Editing a nanobody against a Geobacillus aspartate phosphatase

The nanobody covered a mostly helical surface of the response regulator aspartate phosphatase from Geobacillus proteiniphilus. Aromatic side chains and leucines lay there alongside charged residues and a short loop.

Target sequence: MLDDRRLLGIVEHNLGHLKGMKRQYREAVQHYENSLIYKEDAPLDARLITLLSLVRVHCDAKHYRKASMAVEEGWKQLEQAPNGASEHYEYYLHFSIYRLLLSGEDELLERLLKQEAIPYFQKKKEYDDASLYAEYLADCYMRRRQYKQAAQYYQLSCTLLRTQTGV

Starting nanobody sequence: QVQLQESGGGLVQAGGSLRLSCAASGSTSSIFTMGWYRQAPGKEREFVAGISFVGFKSYADSVKGRFTISRDNDTVYLQMNSLKPEDTAVYYCAARLFGSSDSPEDYDYWGQGTQVTVSS

Every structure and outcome here came from computation, and none was measured in an assay. Residues are numbered sequentially along each chain, not by an antibody scheme. Each design was made from the best design so far and compared with it.

With V54I in CDR2, the binder was predicted to bind the target more tightly. Valine had touched only target L100, whereas isoleucine also reached target W75 and S96, so its extra carbon may have filled this largely hydrophobic spot more fully. A backbone hydrogen bond from binder S29 to target R111 was lost. The edit was carried forward.

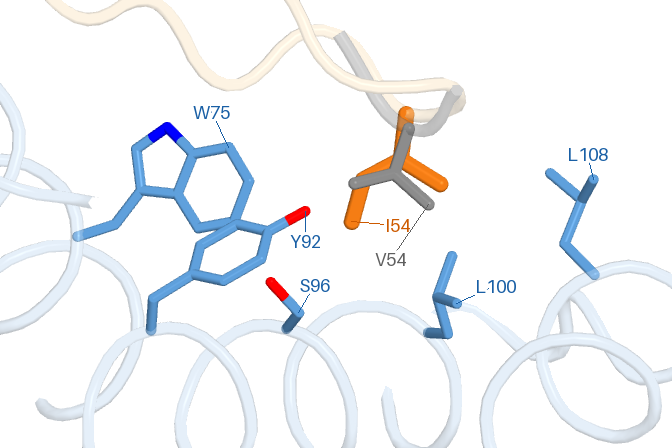
Close-up of V54I, with the old side chain in gray, the new one in orange, and target W75, S96, L100 and their neighbors in blue. Here and below, any dashes link polar atoms that lie close in one sampled model; the text counts only contacts that most of the models share.

S58L in CDR2 and D102Q in CDR3 made predicted binding much weaker. Binder S58 had hydrogen-bonded to the backbone of target A85, and D102 had formed a salt bridge with target K123. Leucine lacks the hydroxyl and glutamine the charge, but the variant could not be placed reliably on the target, and either edit could have been responsible. Both were dropped.

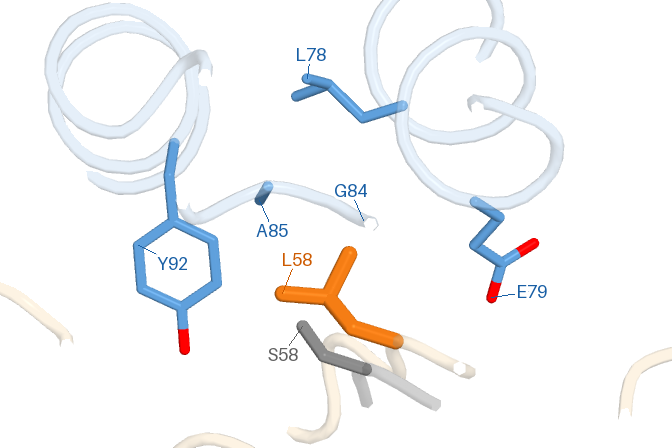
Close-up of S58L near target L78, E79, G84, A85 and Y92.

When P104L and E105R were introduced in CDR3, the model showed tighter binding. Proline had rested on target S86 and Y89, while leucine lay against target Y89 and Y92, whose rings suit a hydrophobic partner. At binder position 105, a hydrogen bond to target S86 gave way to one with the backbone of target N83, plus packing on both residues. The edits were kept together, their separate shares unknown.

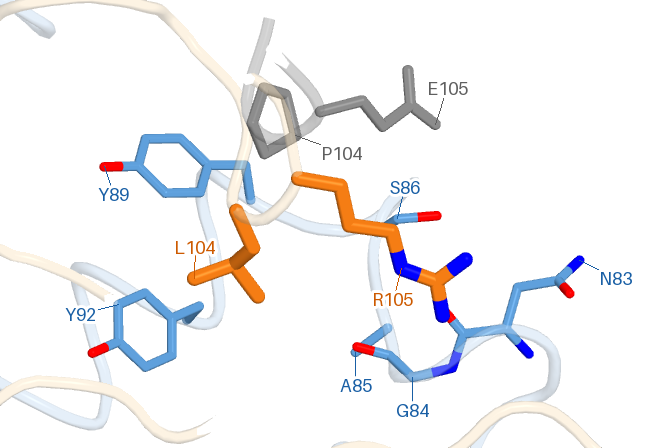
Close-up of P104L and E105R near target N83, S86, Y89 and Y92, with the old binder laid onto the new pose.

The F53G variant was predicted to engage the target far less strongly than the best design so far. This CDR2 phenylalanine had leaned on target L108 and L112, and without it no dependable complex emerged. Glycine probably gave up that packing and may also have loosened the loop. The edit was discarded.

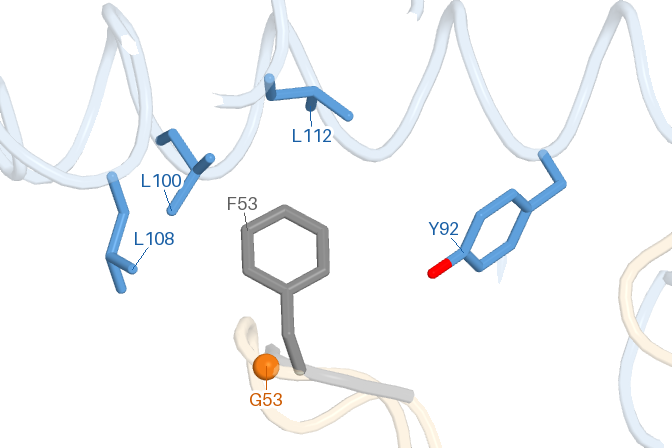
Close-up of F53G near target Y92, L100, L108 and L112.

With D102S, the modelled binder appeared to bind less tightly. Aspartate now lay against target Y120 and K124 and formed a salt bridge with the lysine, whereas serine kept only the Y120 contact. Serine seemingly offered nothing to replace the lost interaction, so aspartate stayed.

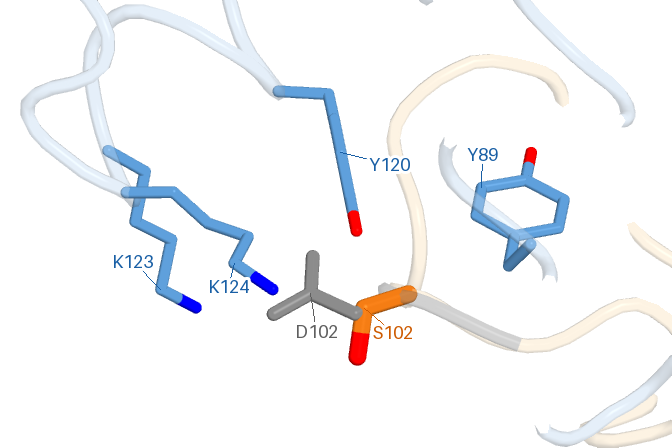
Close-up of D102S near target Y89, Y120, K123 and K124.

F32Y in CDR1, together with the reversal I54V, made computed binding weaker. Binder F32 had nestled among target Y89, Y92, L112 and E116. Tyrosine hydrogen-bonded to both target tyrosines but stopped packing on Y89, while valine exchanged target S96 for Y92. The new hydrogen bonds may not have repaid the cost of burying a hydroxyl, though F32Y was never tried alone. Neither edit was kept.

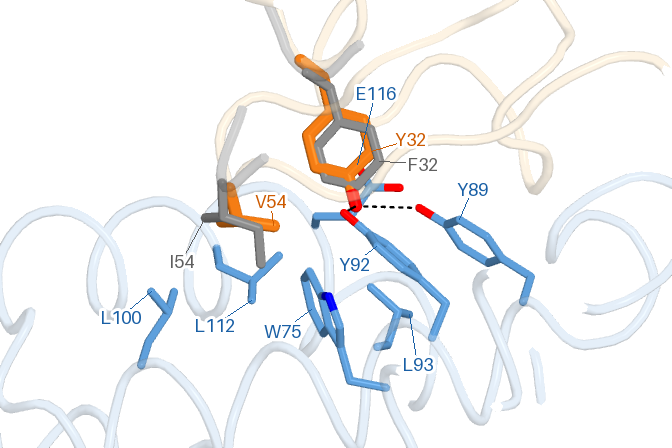
Close-up of F32Y and I54V near target W75, Y89, Y92, L100, L112 and E116.

When R96Y and S101T were introduced in CDR3, the prediction was much looser binding. Binder R96 had formed a salt bridge with target E116, which binder S101 only grazed. The variant had no trustworthy placement. Loss of the charge pair was a plausible cause, but the threonine could have contributed, and both edits were dropped.

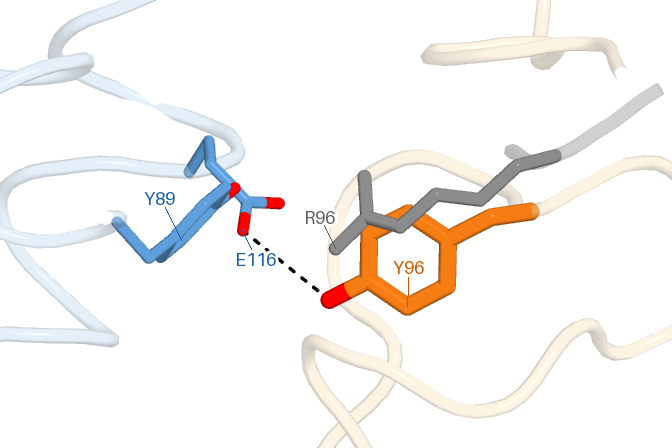
Close-up of R96Y near target Y89 and E116.

The variant with F98V and G99Y in CDR3 engaged the target far less strongly in the model than the best design so far. Binder F98 had covered target R111 and Q115, while valine reached only Q115. Binder G99 had made a backbone hydrogen bond to target E116, while tyrosine found no lasting partner. Glycine permits backbone shapes that other residues resist, which may have mattered here. New contacts with target R111 elsewhere did not compensate, and the pair was set aside.

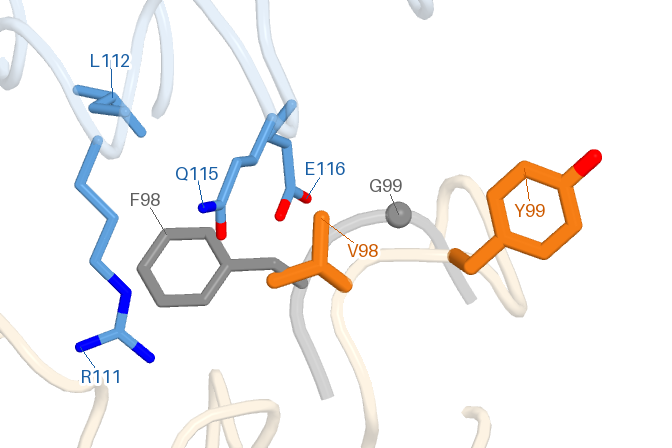
Close-up of F98V and G99Y near target R111, L112, Q115 and E116.

With D102S and S103G, the binder was predicted to hold the target less tightly. This time the serine at 102 made no consistent contact, giving up target Y120 and the salt bridge to target K124. Binder position 103 merely brushed target Y89 before and after. The result resembled that of D102S alone, suggesting that glycine offered no rescue, and neither edit was retained.

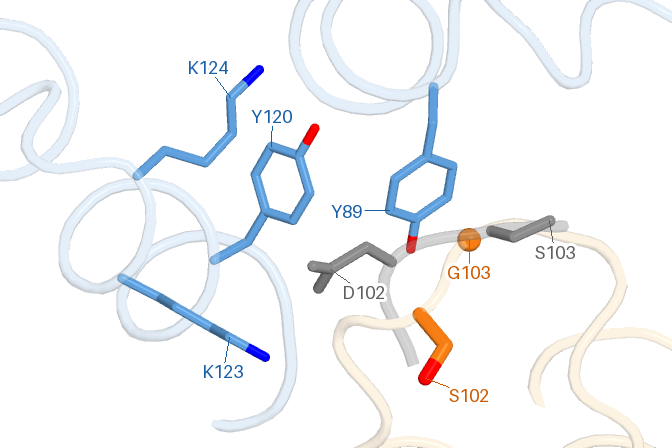
Close-up of D102S and S103G near target Y89, Y120, K123 and K124.

F53Y and G55P in CDR2 made modelled binding much weaker. Tyrosine preserved the packing on target L108 and L112 and added hydrogen bonds to their backbones, while proline only skimmed target W75 and R99. Those contacts did not explain the drop. Proline may have strained the loop, since binder S52 lost its packing on target Y92 and binder I54 lost target S96. The pair was discarded.

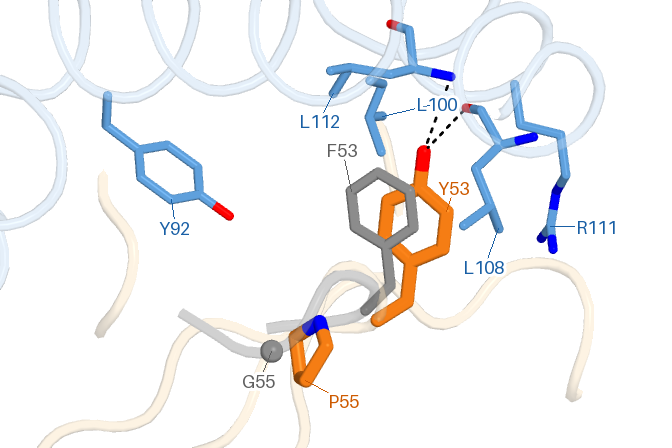
Close-up of F53Y and G55P near target Y92, L100, L108, R111 and L112.

When F56L was introduced in CDR2, much looser binding was predicted. The phenylalanine had been surrounded by target W75, L78, E79, A85 and Y92, and the leucine variant could not be positioned with confidence. Hydrophobicity alone was apparently insufficient in a pocket that suited a broad, flat ring. Phenylalanine stayed.

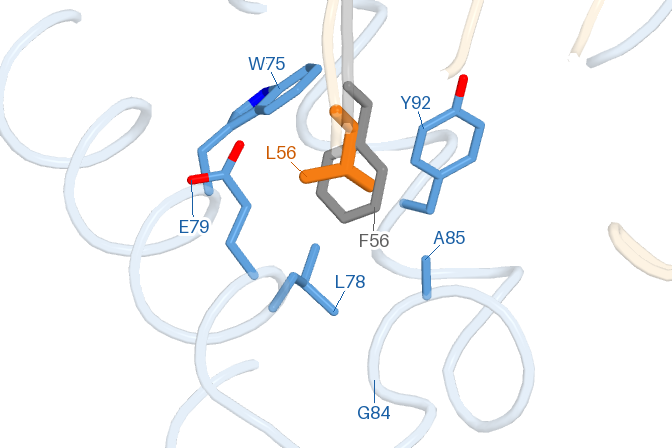
Close-up of F56L near target W75, L78, E79, A85 and Y92.

The I54V variant was computed to engage the target about as strongly as the best design so far. Valine held on to target W75 and L100 and touched Y92 in place of S96. It reached more of the target than it had at the start, perhaps explaining why isoleucine's earlier advantage had faded. The result also pointed to F32Y as the likelier cause when that edit and I54V fared worse together. Isoleucine was retained.

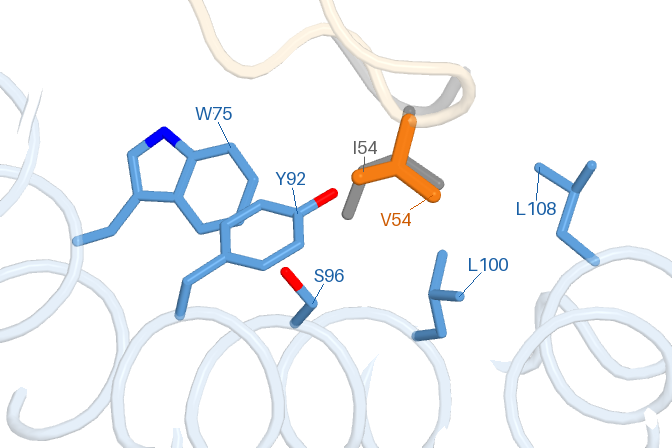
Close-up of I54V near target W75, Y92, S96 and L100.

With F53W and D102E, the binder appeared in the model to bind less tightly. Tryptophan added target R111 to the contacts with L108 and L112, and glutamate formed salt bridges with both target K123 and K124. However, binder I54 lost target L100, possibly because its bulkier neighbor shifted the loop. Added contacts did not guarantee a better design, and both edits were dropped.

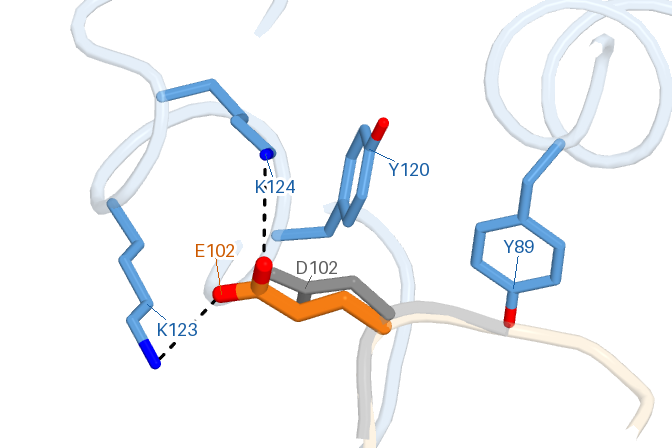
Close-up of D102E near target Y89, Y120, K123 and K124.

S52D in CDR2 and D102Y in CDR3 made predicted binding stronger. Aspartate at 52 kept serine's hydrogen bond and packing with target Y92. Tyrosine at 102 gave up the salt bridge to target K124 but spread across target Y89, E116 and Y120, so its ring may have supplied the replacement that serine could not. Binder R96 gained a hydrogen bond to target Y89 as binder F32 lost touch with that residue, and binder S29 regained its bond to target R111. Both edits were carried forward, with the credit undivided.

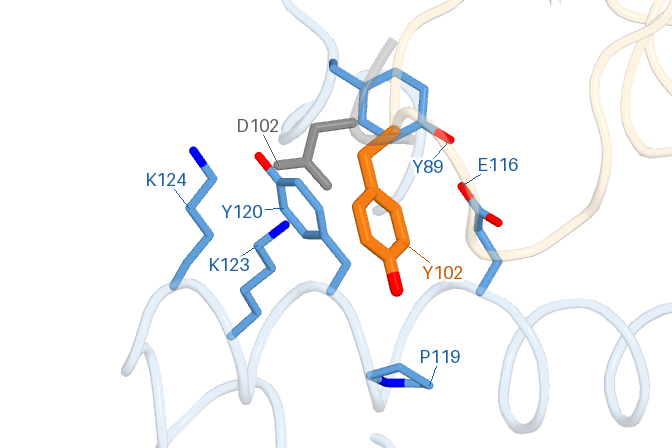
Close-up of D102Y near target Y89, E116, Y120, K123 and K124.

When F53R and S101G were introduced, the model showed tighter binding. Arginine kept target L108, presumably through its hydrocarbon stem, but lost L112. Glycine lightly touched target Y89 and E116, where serine had lacked a stable contact. These local changes did not explain the gain. The loops may have settled differently, since binder Y59 gained a backbone-to-backbone hydrogen bond with target G84 and binder F98 reached target L108, although binder Y102 and R105 shed some packing. Both edits were kept.

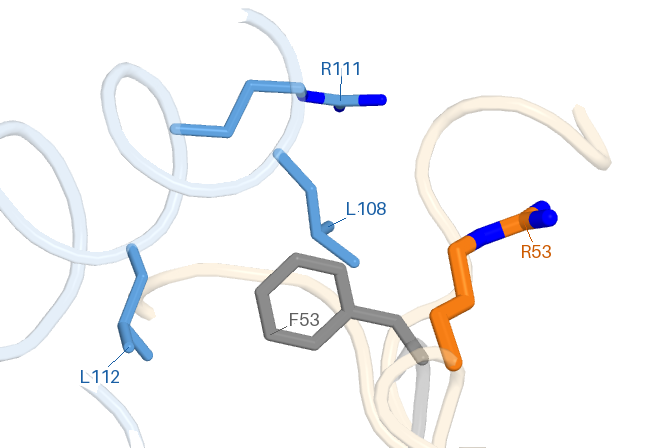
Close-up of F53R near target L108, R111 and L112.

The variant with R96H and L104N was predicted to engage the target far less strongly than the best design so far. Histidine, shorter and mostly neutral, lost arginine's salt bridge to target E116 and hydrogen bond to target Y89. Polar asparagine lost leucine's packing on target A85, Y89 and Y92. Contacts with target N83 and G84 also disappeared elsewhere. Either edit could have been costly, and neither was kept.

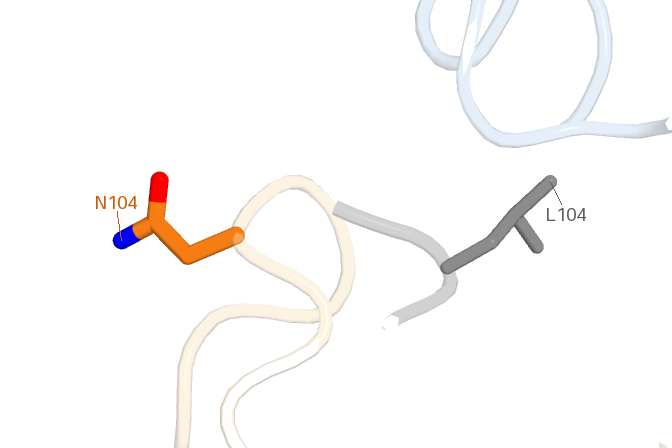
Close-up of L104N, with the old binder laid onto the new pose and no target residue drawn.

The best design overall carried S52D, F53R, V54I, S101G, D102Y, P104L and E105R. It was predicted to bind far better than the starting nanobody, with a confidently modelled interface.

Final nanobody sequence: QVQLQESGGGLVQAGGSLRLSCAASGSTSSIFTMGWYRQAPGKEREFVAGIDRIGFKSYADSVKGRFTISRDNDTVYLQMNSLKPEDTAVYYCAARLFGSGYSLRDYDYWGQGTQVTVSS

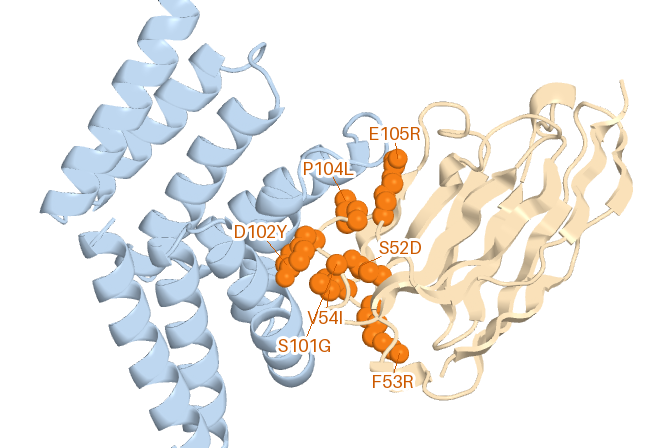
The whole final complex, with the target in pale blue, the binder in pale orange, and the side chains that differ from the start as orange spheres.

For this target, the predictions favored a CDR2 with phenylalanine at 56, seated among target W75, L78 and Y92, and a branched hydrophobic residue at 54 against target W75 and L100. Binder position 53 appeared to need a side chain that reached target L108, though not necessarily a ring, while serine or aspartate at 52 could hydrogen-bond to target Y92. In CDR1, phenylalanine at 32 seemed preferable to tyrosine.

In CDR3, largely on the evidence of paired edits, the predictions favored R96 and G99 facing target E116, F98 against target Q115, L104 on target Y89 and Y92, and R105 beside target N83. Binder position 102 did best as a tyrosine on target Y120, introduced alongside S52D. The clearest things to avoid were glycine at 53, leucine at 56 and serine at 102. The predictions also strongly disfavored the pairs that put proline at 55 or leucine at 58, replaced F98 and G99, or removed the arginine at 96.